Q: A phenylalanine on a target loop meets two helices of this 75-residue minibinder. The target is the sn-glycerol-3-phosphate transporter from an unclassified Hydrogenophaga, possibly just one domain.

Target: MASHRRAWARSITAAALLSGLSAAAMADDSLCPGLAQALQAPPGSGDREVFFSNYTRHWSPSEAHHRVHAVSLRQGLVDRNFCGMSLFTNSFGQPSLYVFVGKTFPDIVPSIPKLFASVSAGLLYGYTYPYENKVPLNFHGFSPAVVPTLGYQLTPDIALETQWLGFAAVMVGASWRY

Starting binder: SLLARLIRRFFRLYRKYRRLKAAKDDGDDGDDEIEELMKTMMMMMMEIAALLIFDDDAAAYFRRALRRRRRRRRR

Predicted structure:
Amino acid sequence: MASHRRAWARSITAAALLSGLSAAAMADDSLCPGLAQALQAPPGSGDREVFFSNYTRHWSPSEAHHRVHAVSLRQGLVDRNFCGMSLFTNSFGQPSLYVFVGKTFPDIVPSIPKLFASVSAGLLYGYTYPYENKVPLNFHGFSPAVVPTLGYQLTPDIALETQWLGFAAVMVGASWRY
Amino acid sequence: SLLARLIRRFFRLYRKYRRLKAAKDDGDDGDDEIEELMKTMMMMMMEIAALLIFDDDAAAYFRRALRRRRRRRRR
């Protein structure tokens, strides 16, 4: 009881701190070029995305693994850059937050023009006791993360995405561009 | 190119990591070598990601290659 509530309270506090510090960092043009201008643009420009997933497959399944749920918000920027954040439950059932920058690479296979790749990198919070050793460079639940993604543009507004989580899992979901 | 060399080095390290993890399938993974390898691989992933996201020379080269292909197709 007490350890569950303490873990949940620490996660909420850390997520709030990460969100606040990340908002200031994302306003910096070196990390998120043009973010402030992009957020002032009218809706419907097609450069904002929401991503949802309820499906993750591990290469080496474990009974300790839980279903991962994720929702992400991404803001498209100049030169196919993006910034965003993701709220998810990690493979061990812990609430997690990922705040990231990234870039999208279209036309990676010329014969399949709807196929694209992206990469994001940023700061992850959520791998806390007892799973701190499941990600490298973890300091009190904070760790770096890099997420390569392969996507297929089903319509101009909807894409199917596979996101590669660390060295052990692939998440599948869909994005909606608005 | 620097990016290609970093990617090749990363995958060499990743294969070593898998071999070491497989060799430890009956024991604890308190091996300092595995932990240091995971840290090194993450730092390399961050460097590769930074080049992909922020290196304008790589993006400019890619865009020039696409423009040359479009000209060859005709207008």

How do they fit together?

A: That residue is target Phe167, touched by binder Phe10 and Tyr14 on helix 1 and Met41 and Met45 on helix 2. Helix 2 also lies across largely nonpolar target strands and the loop bearing Pro136 and Leu137. Each change's effect is inferred from modelling, so structures and outcomes alike are computed, not measured.

Q: What do Met43→Phe, Ala49→Trp and Phe62→Tyr do to the binder?

A: On helix 2, Met43 grazes target Leu137 and Ala49 rests on target Val146; Phe62, on helix 3, has no steady contact. The variant is a far poorer predicted binder, with no reliable placement. Tryptophan may be too bulky at 49, though it isn't tested alone. The start remains the working design.

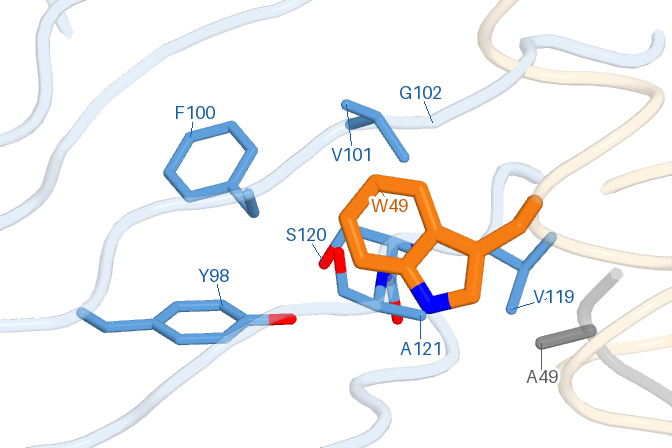
Ala49→Trp overlaid on the earlier pose near target Val101 and Val119, with the old side chain gray, the new orange and the target blue. The close-ups each come from a single predicted structure, whose polar contacts are dashed; a bond that most other predictions lack is treated as absent in the text.

Q: What about Gly30→Val and Asp56→Ala?

A: Neither Gly30, in a loop, nor Asp56, on helix 3, steadily touches the target. The pair is expected to hurt badly and is dropped. The binding position becomes uncertain, which the contacts don't explain.

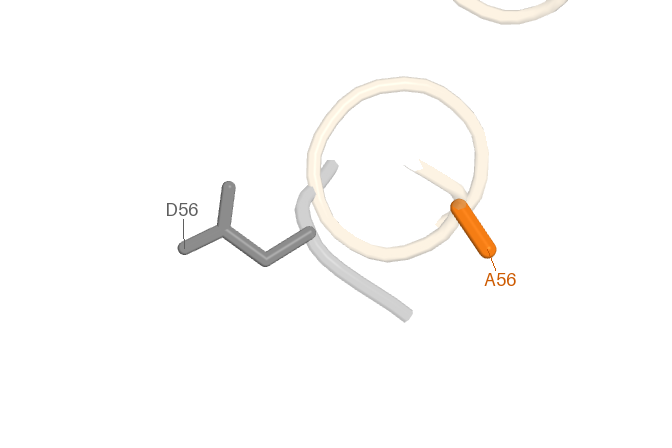
Asp56→Ala overlaid on the earlier pose, with no target residue close enough to draw.

Q: And Met45→Gln alone?

A: Met45 lies against target Val146 and Phe167. This is a much better predicted binder and becomes the working design. Gln45 keeps both partners, while binder Asp29 gains a salt bridge to target Lys134 and binder Leu66 meets target Ile108. A similarly long side chain with a polar tip may let the binder settle differently.

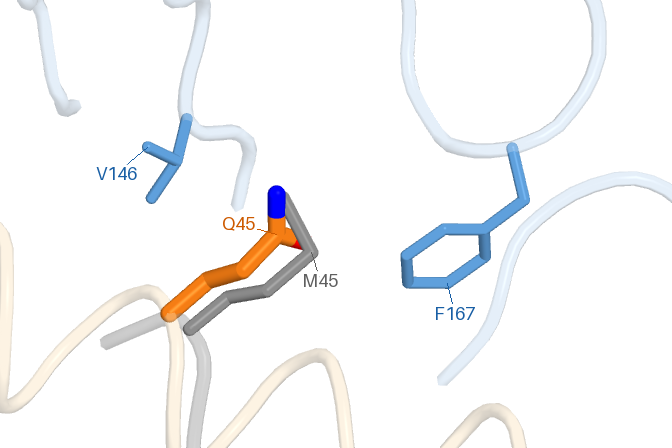
Met45→Gln beside target Val146 and Phe167.

Q: How do Glu35→Gln and Phe54→Tyr fare?

A: At opposite ends of helix 2, Glu35 brushes target Asn133 and Phe54 touches target Val101. Together the changes are expected to help, and both are kept. Gln35 hydrogen-bonds to the Asn133 backbone. Tyr54 retains Val101, contacts target Leu31 and hydrogen-bonds to its backbone. The new donors plausibly secure both ends of the helix, though their shares can't be separated.

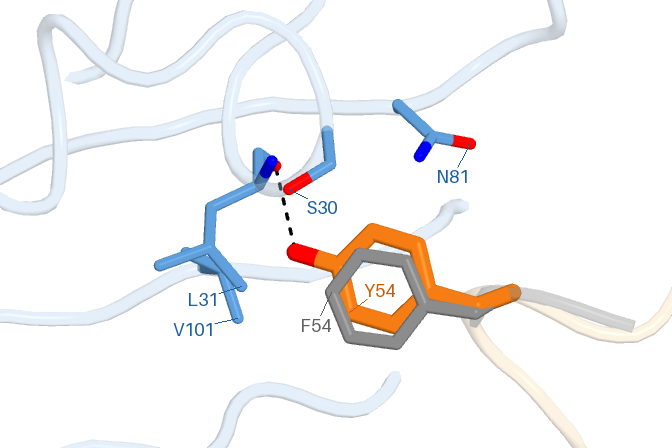
Phe54→Tyr near target Leu31, Asn81 and Val101.

Q: What happens with Asp29→Gly, Gln45→Val and Arg67→Tyr?

A: Loop residue Asp29 pairs with target Lys134, and Gln45 touches target Val146 and Phe167. On helix 3, Arg67 forms a salt bridge and a backbone hydrogen bond with target Asp107. The result is a far poorer predicted binder and is discarded. No dependable arrangement emerges; losing two salt bridges could contribute, as could putting a branched valine in the helix.

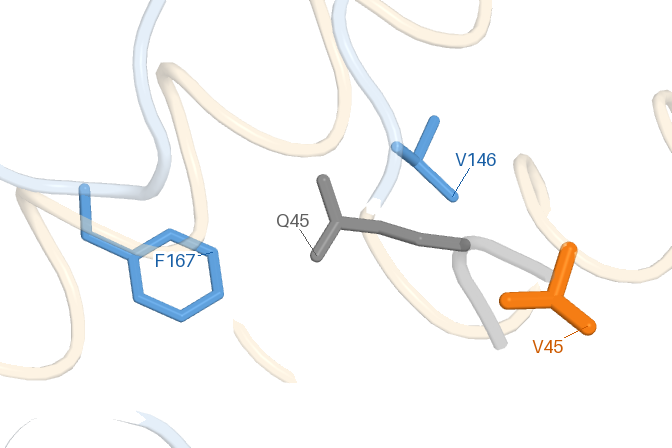
Gln45→Val overlaid on the earlier pose beside target Val146 and Phe167.

Q: And the trial with Lys39→Asn, Met43→Phe and Arg69→Phe?

A: Lys39 leans on target Leu137, Met43 grazes it, and Arg69 on helix 3 has no steady partner. This gives a better predicted binder, so all three carry forward. Asn39 and Phe43 both contact Leu137, Asn39 also hydrogen-bonds to its backbone, and Phe69 brushes it. Enclosing that leucine probably outweighs some lost contact with the strands.

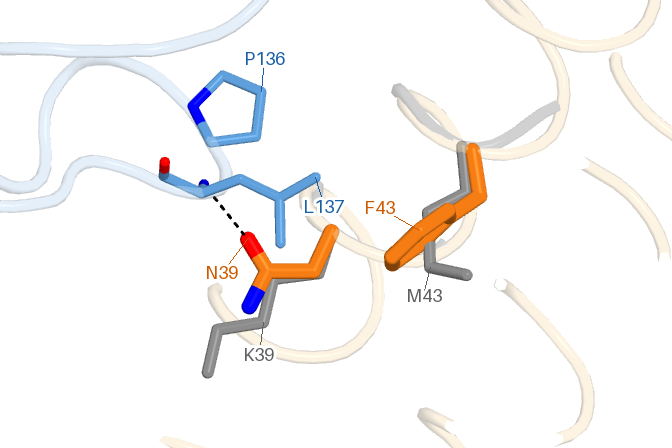
Lys39→Asn and Met43→Phe beside target Pro136 and Leu137.

Q: What of Phe43→His with Ile53→Leu?

A: Phe43 covers target Leu137, while Ile53 on helix 2 spans target Val101, Gly102, Lys103 and Val119. These changes are expected to hurt and aren't kept. His43 still meets Leu137, but Leu53 and neighboring Leu52 both lose Val119. Isoleucine's shape may suit the strands better, or histidine may be too polar against leucine.

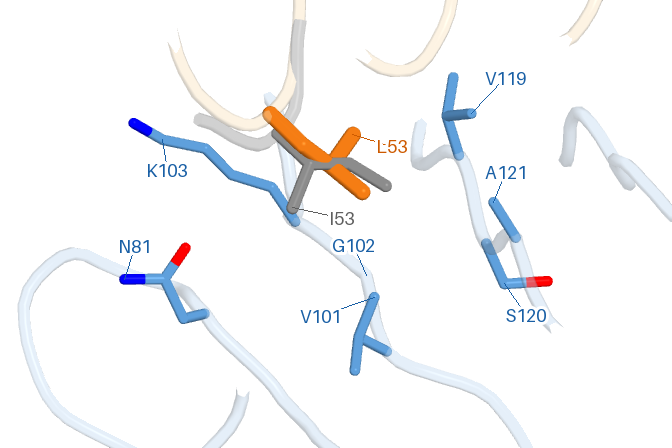
Ile53→Leu near target Val101, Gly102, Lys103 and Val119.

Q: What does Met41→Leu do?

A: Met41 touches target Phe167. Predicted binding is essentially unchanged, and the working design keeps methionine. Leucine makes the same contact, suggesting that either nonpolar side chain serves.

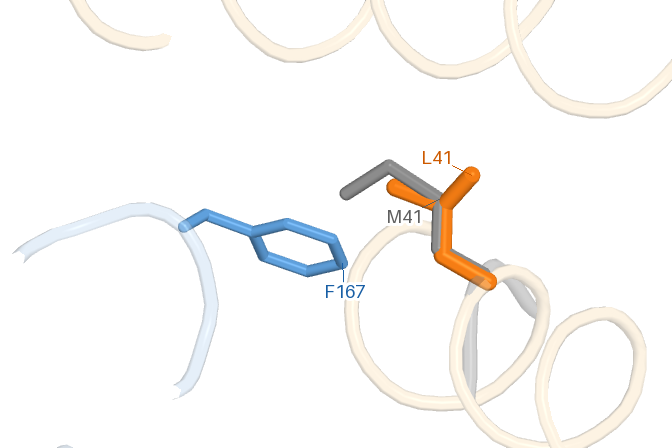
Met41→Leu beside target Phe167.

Q: How about Gly30→Val, Met46→Leu and Phe69→Tyr?

A: Gly30 brushes target Asn133, Met46 in mid-helix 2 sits on target Pro144, and Phe69 grazes target Leu137. The combination is expected to help and joins the working design. Leu46 reaches target Val146 as well as Pro144, Tyr69 still only grazes Leu137, and Val30 has no steady contact. Binder Gln35 moves its hydrogen bond to the target's Val135 backbone, and binder Asp29 loses its salt bridge. Leucine's fit is a plausible but unisolated cause. Valine's acceptability here hints that Asp56→Ala drove the earlier loss, albeit in a different background.

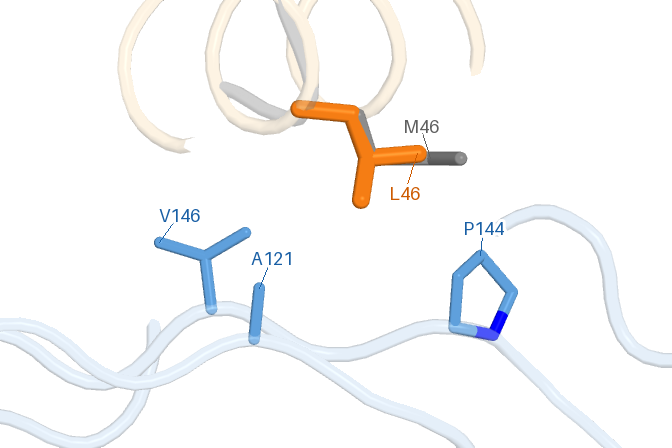
Met46→Leu near target Ala121, Pro144 and Val146.

Q: And Gln45→Val with Ile53→His?

A: Gln45 contacts target Val146 and Phe167; Ile53 covers the target strands around Val101 and Val119. This is a much poorer predicted binder and is set aside. It can't be placed reliably. Valine at 45 accompanies that result again, but polar histidine could also disrupt packing on the strands.

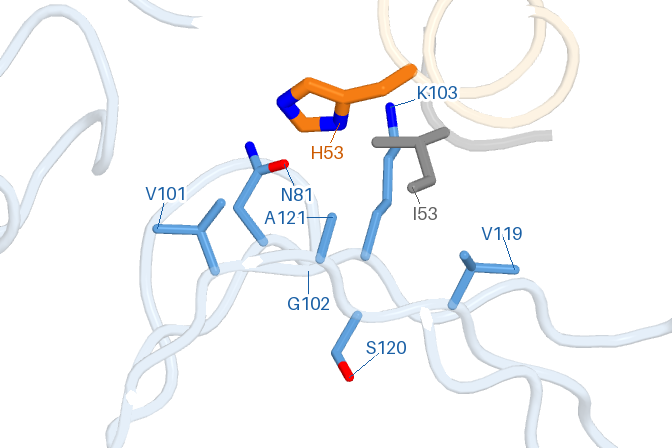
Ile53→His near target Val101, Lys103 and Val119.

Q: What follows from Gln35→Tyr, Asn39→Leu and Tyr54→Ser?

A: The old residues hydrogen-bond to the target backbone at Val135, Leu137 and Leu31, respectively. Replacing them is expected to hurt greatly, so they stay. No clear binding position remains, perhaps because leucine's side chain can't hydrogen-bond and the other replacements have very different reach.

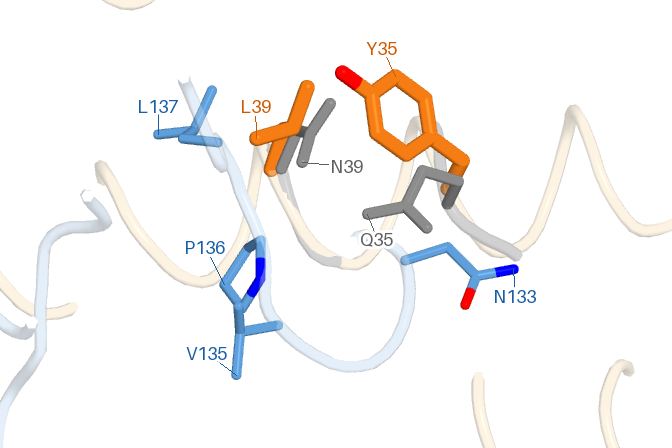
Gln35→Tyr and Asn39→Leu overlaid on the earlier pose near target Asn133, Val135 and Leu137.

Q: What about Tyr14→Phe, Tyr54→Phe and Tyr69→Arg?

A: Tyr14 touches target Phe167, Tyr54 holds target Leu31 and Val101, and Tyr69 skims target Leu137. A far poorer predicted binder results, and none of the changes is retained. The binder shifts: Phe14 keeps Phe167, Phe54 keeps only Val101, and Arg69 has no steady partner. Losing the hydroxyl that bonds to Leu31 is a likely contributor.

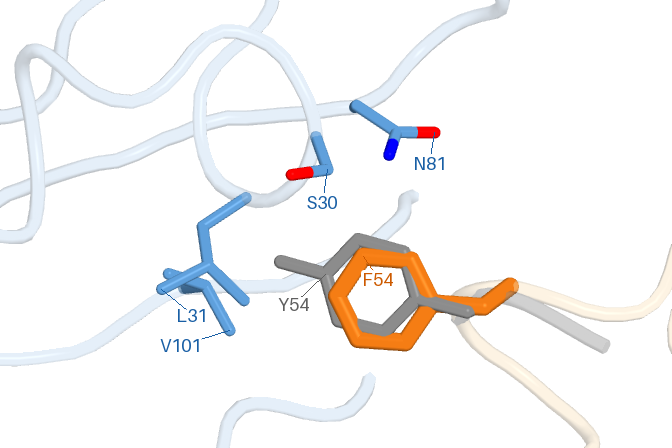
Tyr54→Phe near target Leu31 and Val101.

Q: How does the trial with Tyr17→Trp, Leu52→Phe and Ile53→Thr go?

A: Tyr17 on helix 1 meets target Phe167. Leu52 on helix 2 touches target Phe105 and Val119, beside Ile53's strand patch. The set is expected to hurt severely and is dropped. Trp17 keeps Phe167, but Phe52 hardly reaches Phe105, Thr53 retains only target Lys103, and binder Tyr54 loses its hydrogen bond. This end of helix 2 seems to fit less closely.

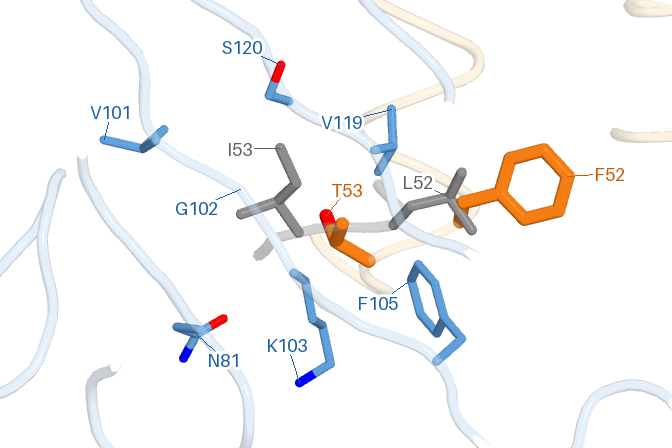
Ile53→Thr and Leu52→Phe near target Lys103, Phe105 and Val119.

Q: And Leu46→Arg by itself?

A: Leu46 nestles against target Pro144 and Val146. Arginine makes a far poorer predicted binder, so leucine stays. There is no trustworthy placement, probably because a long, charged side chain suits this nonpolar patch badly.

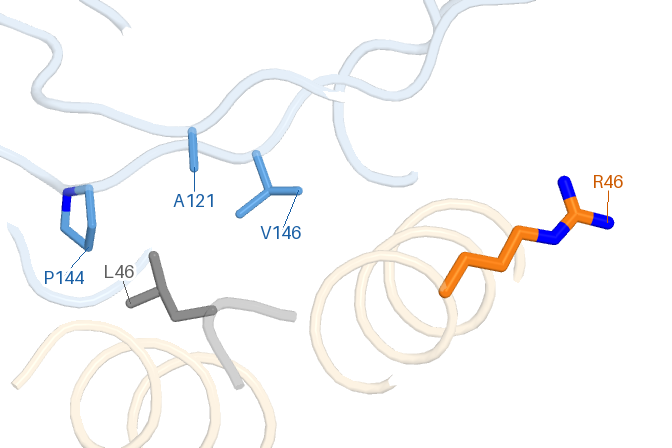
Leu46→Arg overlaid on the earlier pose near target Ala121, Pro144 and Val146.

Q: What does Met42→Phe do?

A: From helix 2, Met42 reaches target Pro136, Leu137, Pro144 and Ala145. The change is expected to hurt a great deal and isn't adopted. Phe42 keeps those partners, but binder Gln35 loses target Asn133 and Val135, and binder Met38 also loses Val135. The rigid ring may prop the helix away from the loop where flexible methionine fits.

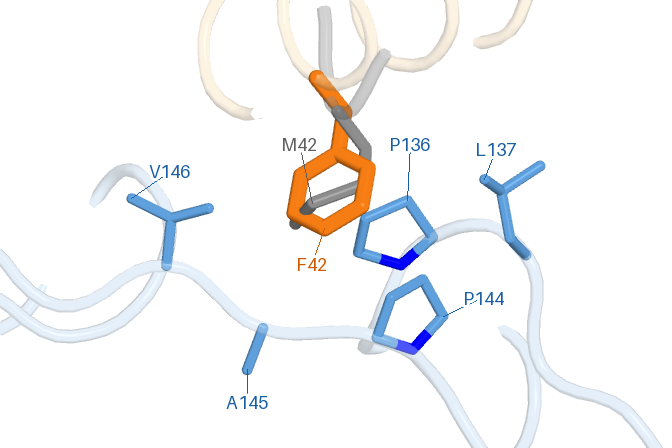
Met42→Phe among target Pro136, Leu137, Pro144 and Ala145.

Q: How about Phe10→Asn, Leu46→Ile and Leu52→Phe?

A: Phe10 touches target Phe167, Leu46 target Pro144 and Val146, and Leu52 target Phe105 and Val119. The variant is a poorer predicted binder, leaving the working design unchanged. Asn10 only brushes Phe167, Ile46 loses Val146, and Phe52 loses Val119. Thinner nonpolar packing at any of these sites could be responsible.

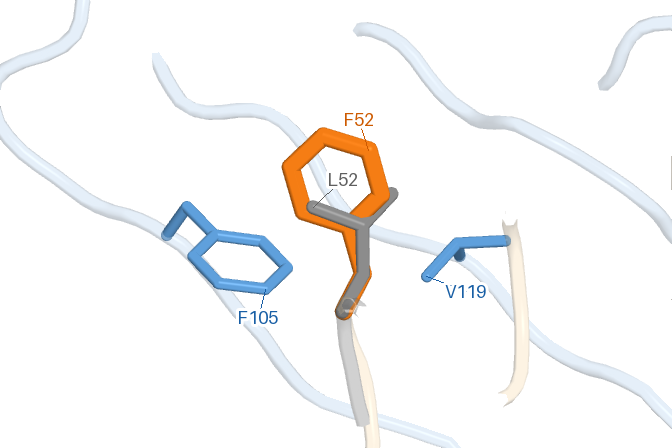
Leu52→Phe beside target Phe105 and Val119.

Q: And Asn39→Ser, Phe43→Leu and Ile53→Thr?

A: Asn39 and Phe43 hold target Leu137, and Ile53 spans target Val101 to Lys103 plus Val119. These changes are expected to hurt sharply and are discarded. Ser39 and Leu43 still touch Leu137, but its backbone hydrogen bond is gone. Again Thr53 keeps only Lys103 and binder Tyr54 loses its hydrogen bond, suggesting that threonine is too small or polar here.

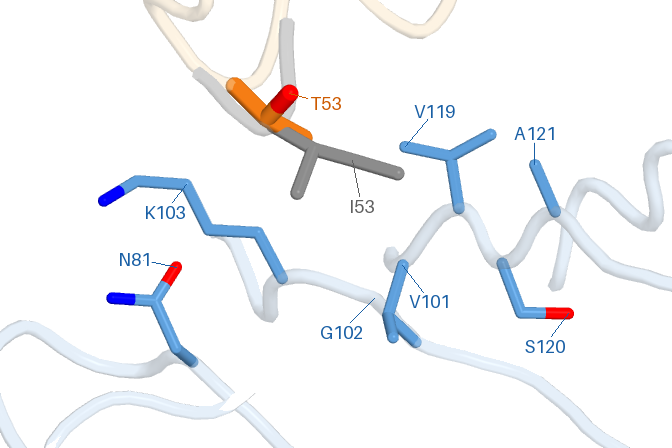
Ile53→Thr near target Val101, Lys103 and Val119.

Q: Which design is best overall?

A: The one carrying Gly30→Val, Glu35→Gln, Lys39→Asn, Met43→Phe, Met45→Gln, Met46→Leu, Phe54→Tyr and, by way of phenylalanine, Arg69→Tyr. It is a far better predicted binder than the start, with a confidently modelled interface.

Final binder: SLLARLIRRFFRLYRKYRRLKAAKDDGDDVDDEIQELMNTMMFMQLEIAALLIYDDDAAAYFRRALRRYRRRRRR

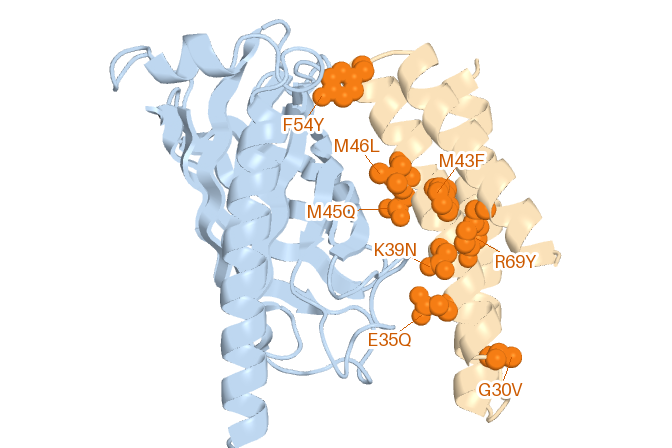
The final complex, with the target pale blue, the binder pale orange and side chains that differ from the start as orange spheres.

Q: So what does this target want from a binder?

A: The predictions favor a helix with a closely fitted nonpolar face: flexible Met42 between the target's loop and strand, Leu46 and small Ala49 against target Val146, and Leu52 and Ile53 over target Val119. Binder Phe43 covers target Leu137. Binder Phe10, Tyr14, Tyr17 and either methionine or leucine at 41 surround target Phe167, alongside position 45, where glutamine is strongly preferred to methionine. They also favor side chains that hydrogen-bond to the target's loop backbones, here Gln35, Asn39 and Tyr54.

The clearest things to avoid are arginine at 46 and phenylalanine at 42, each expected to hurt alone. Combined changes also cast doubt on tryptophan at 49, valine at 45, phenylalanine at 52, replacing Ile53 and giving up those backbone hydrogen bonds.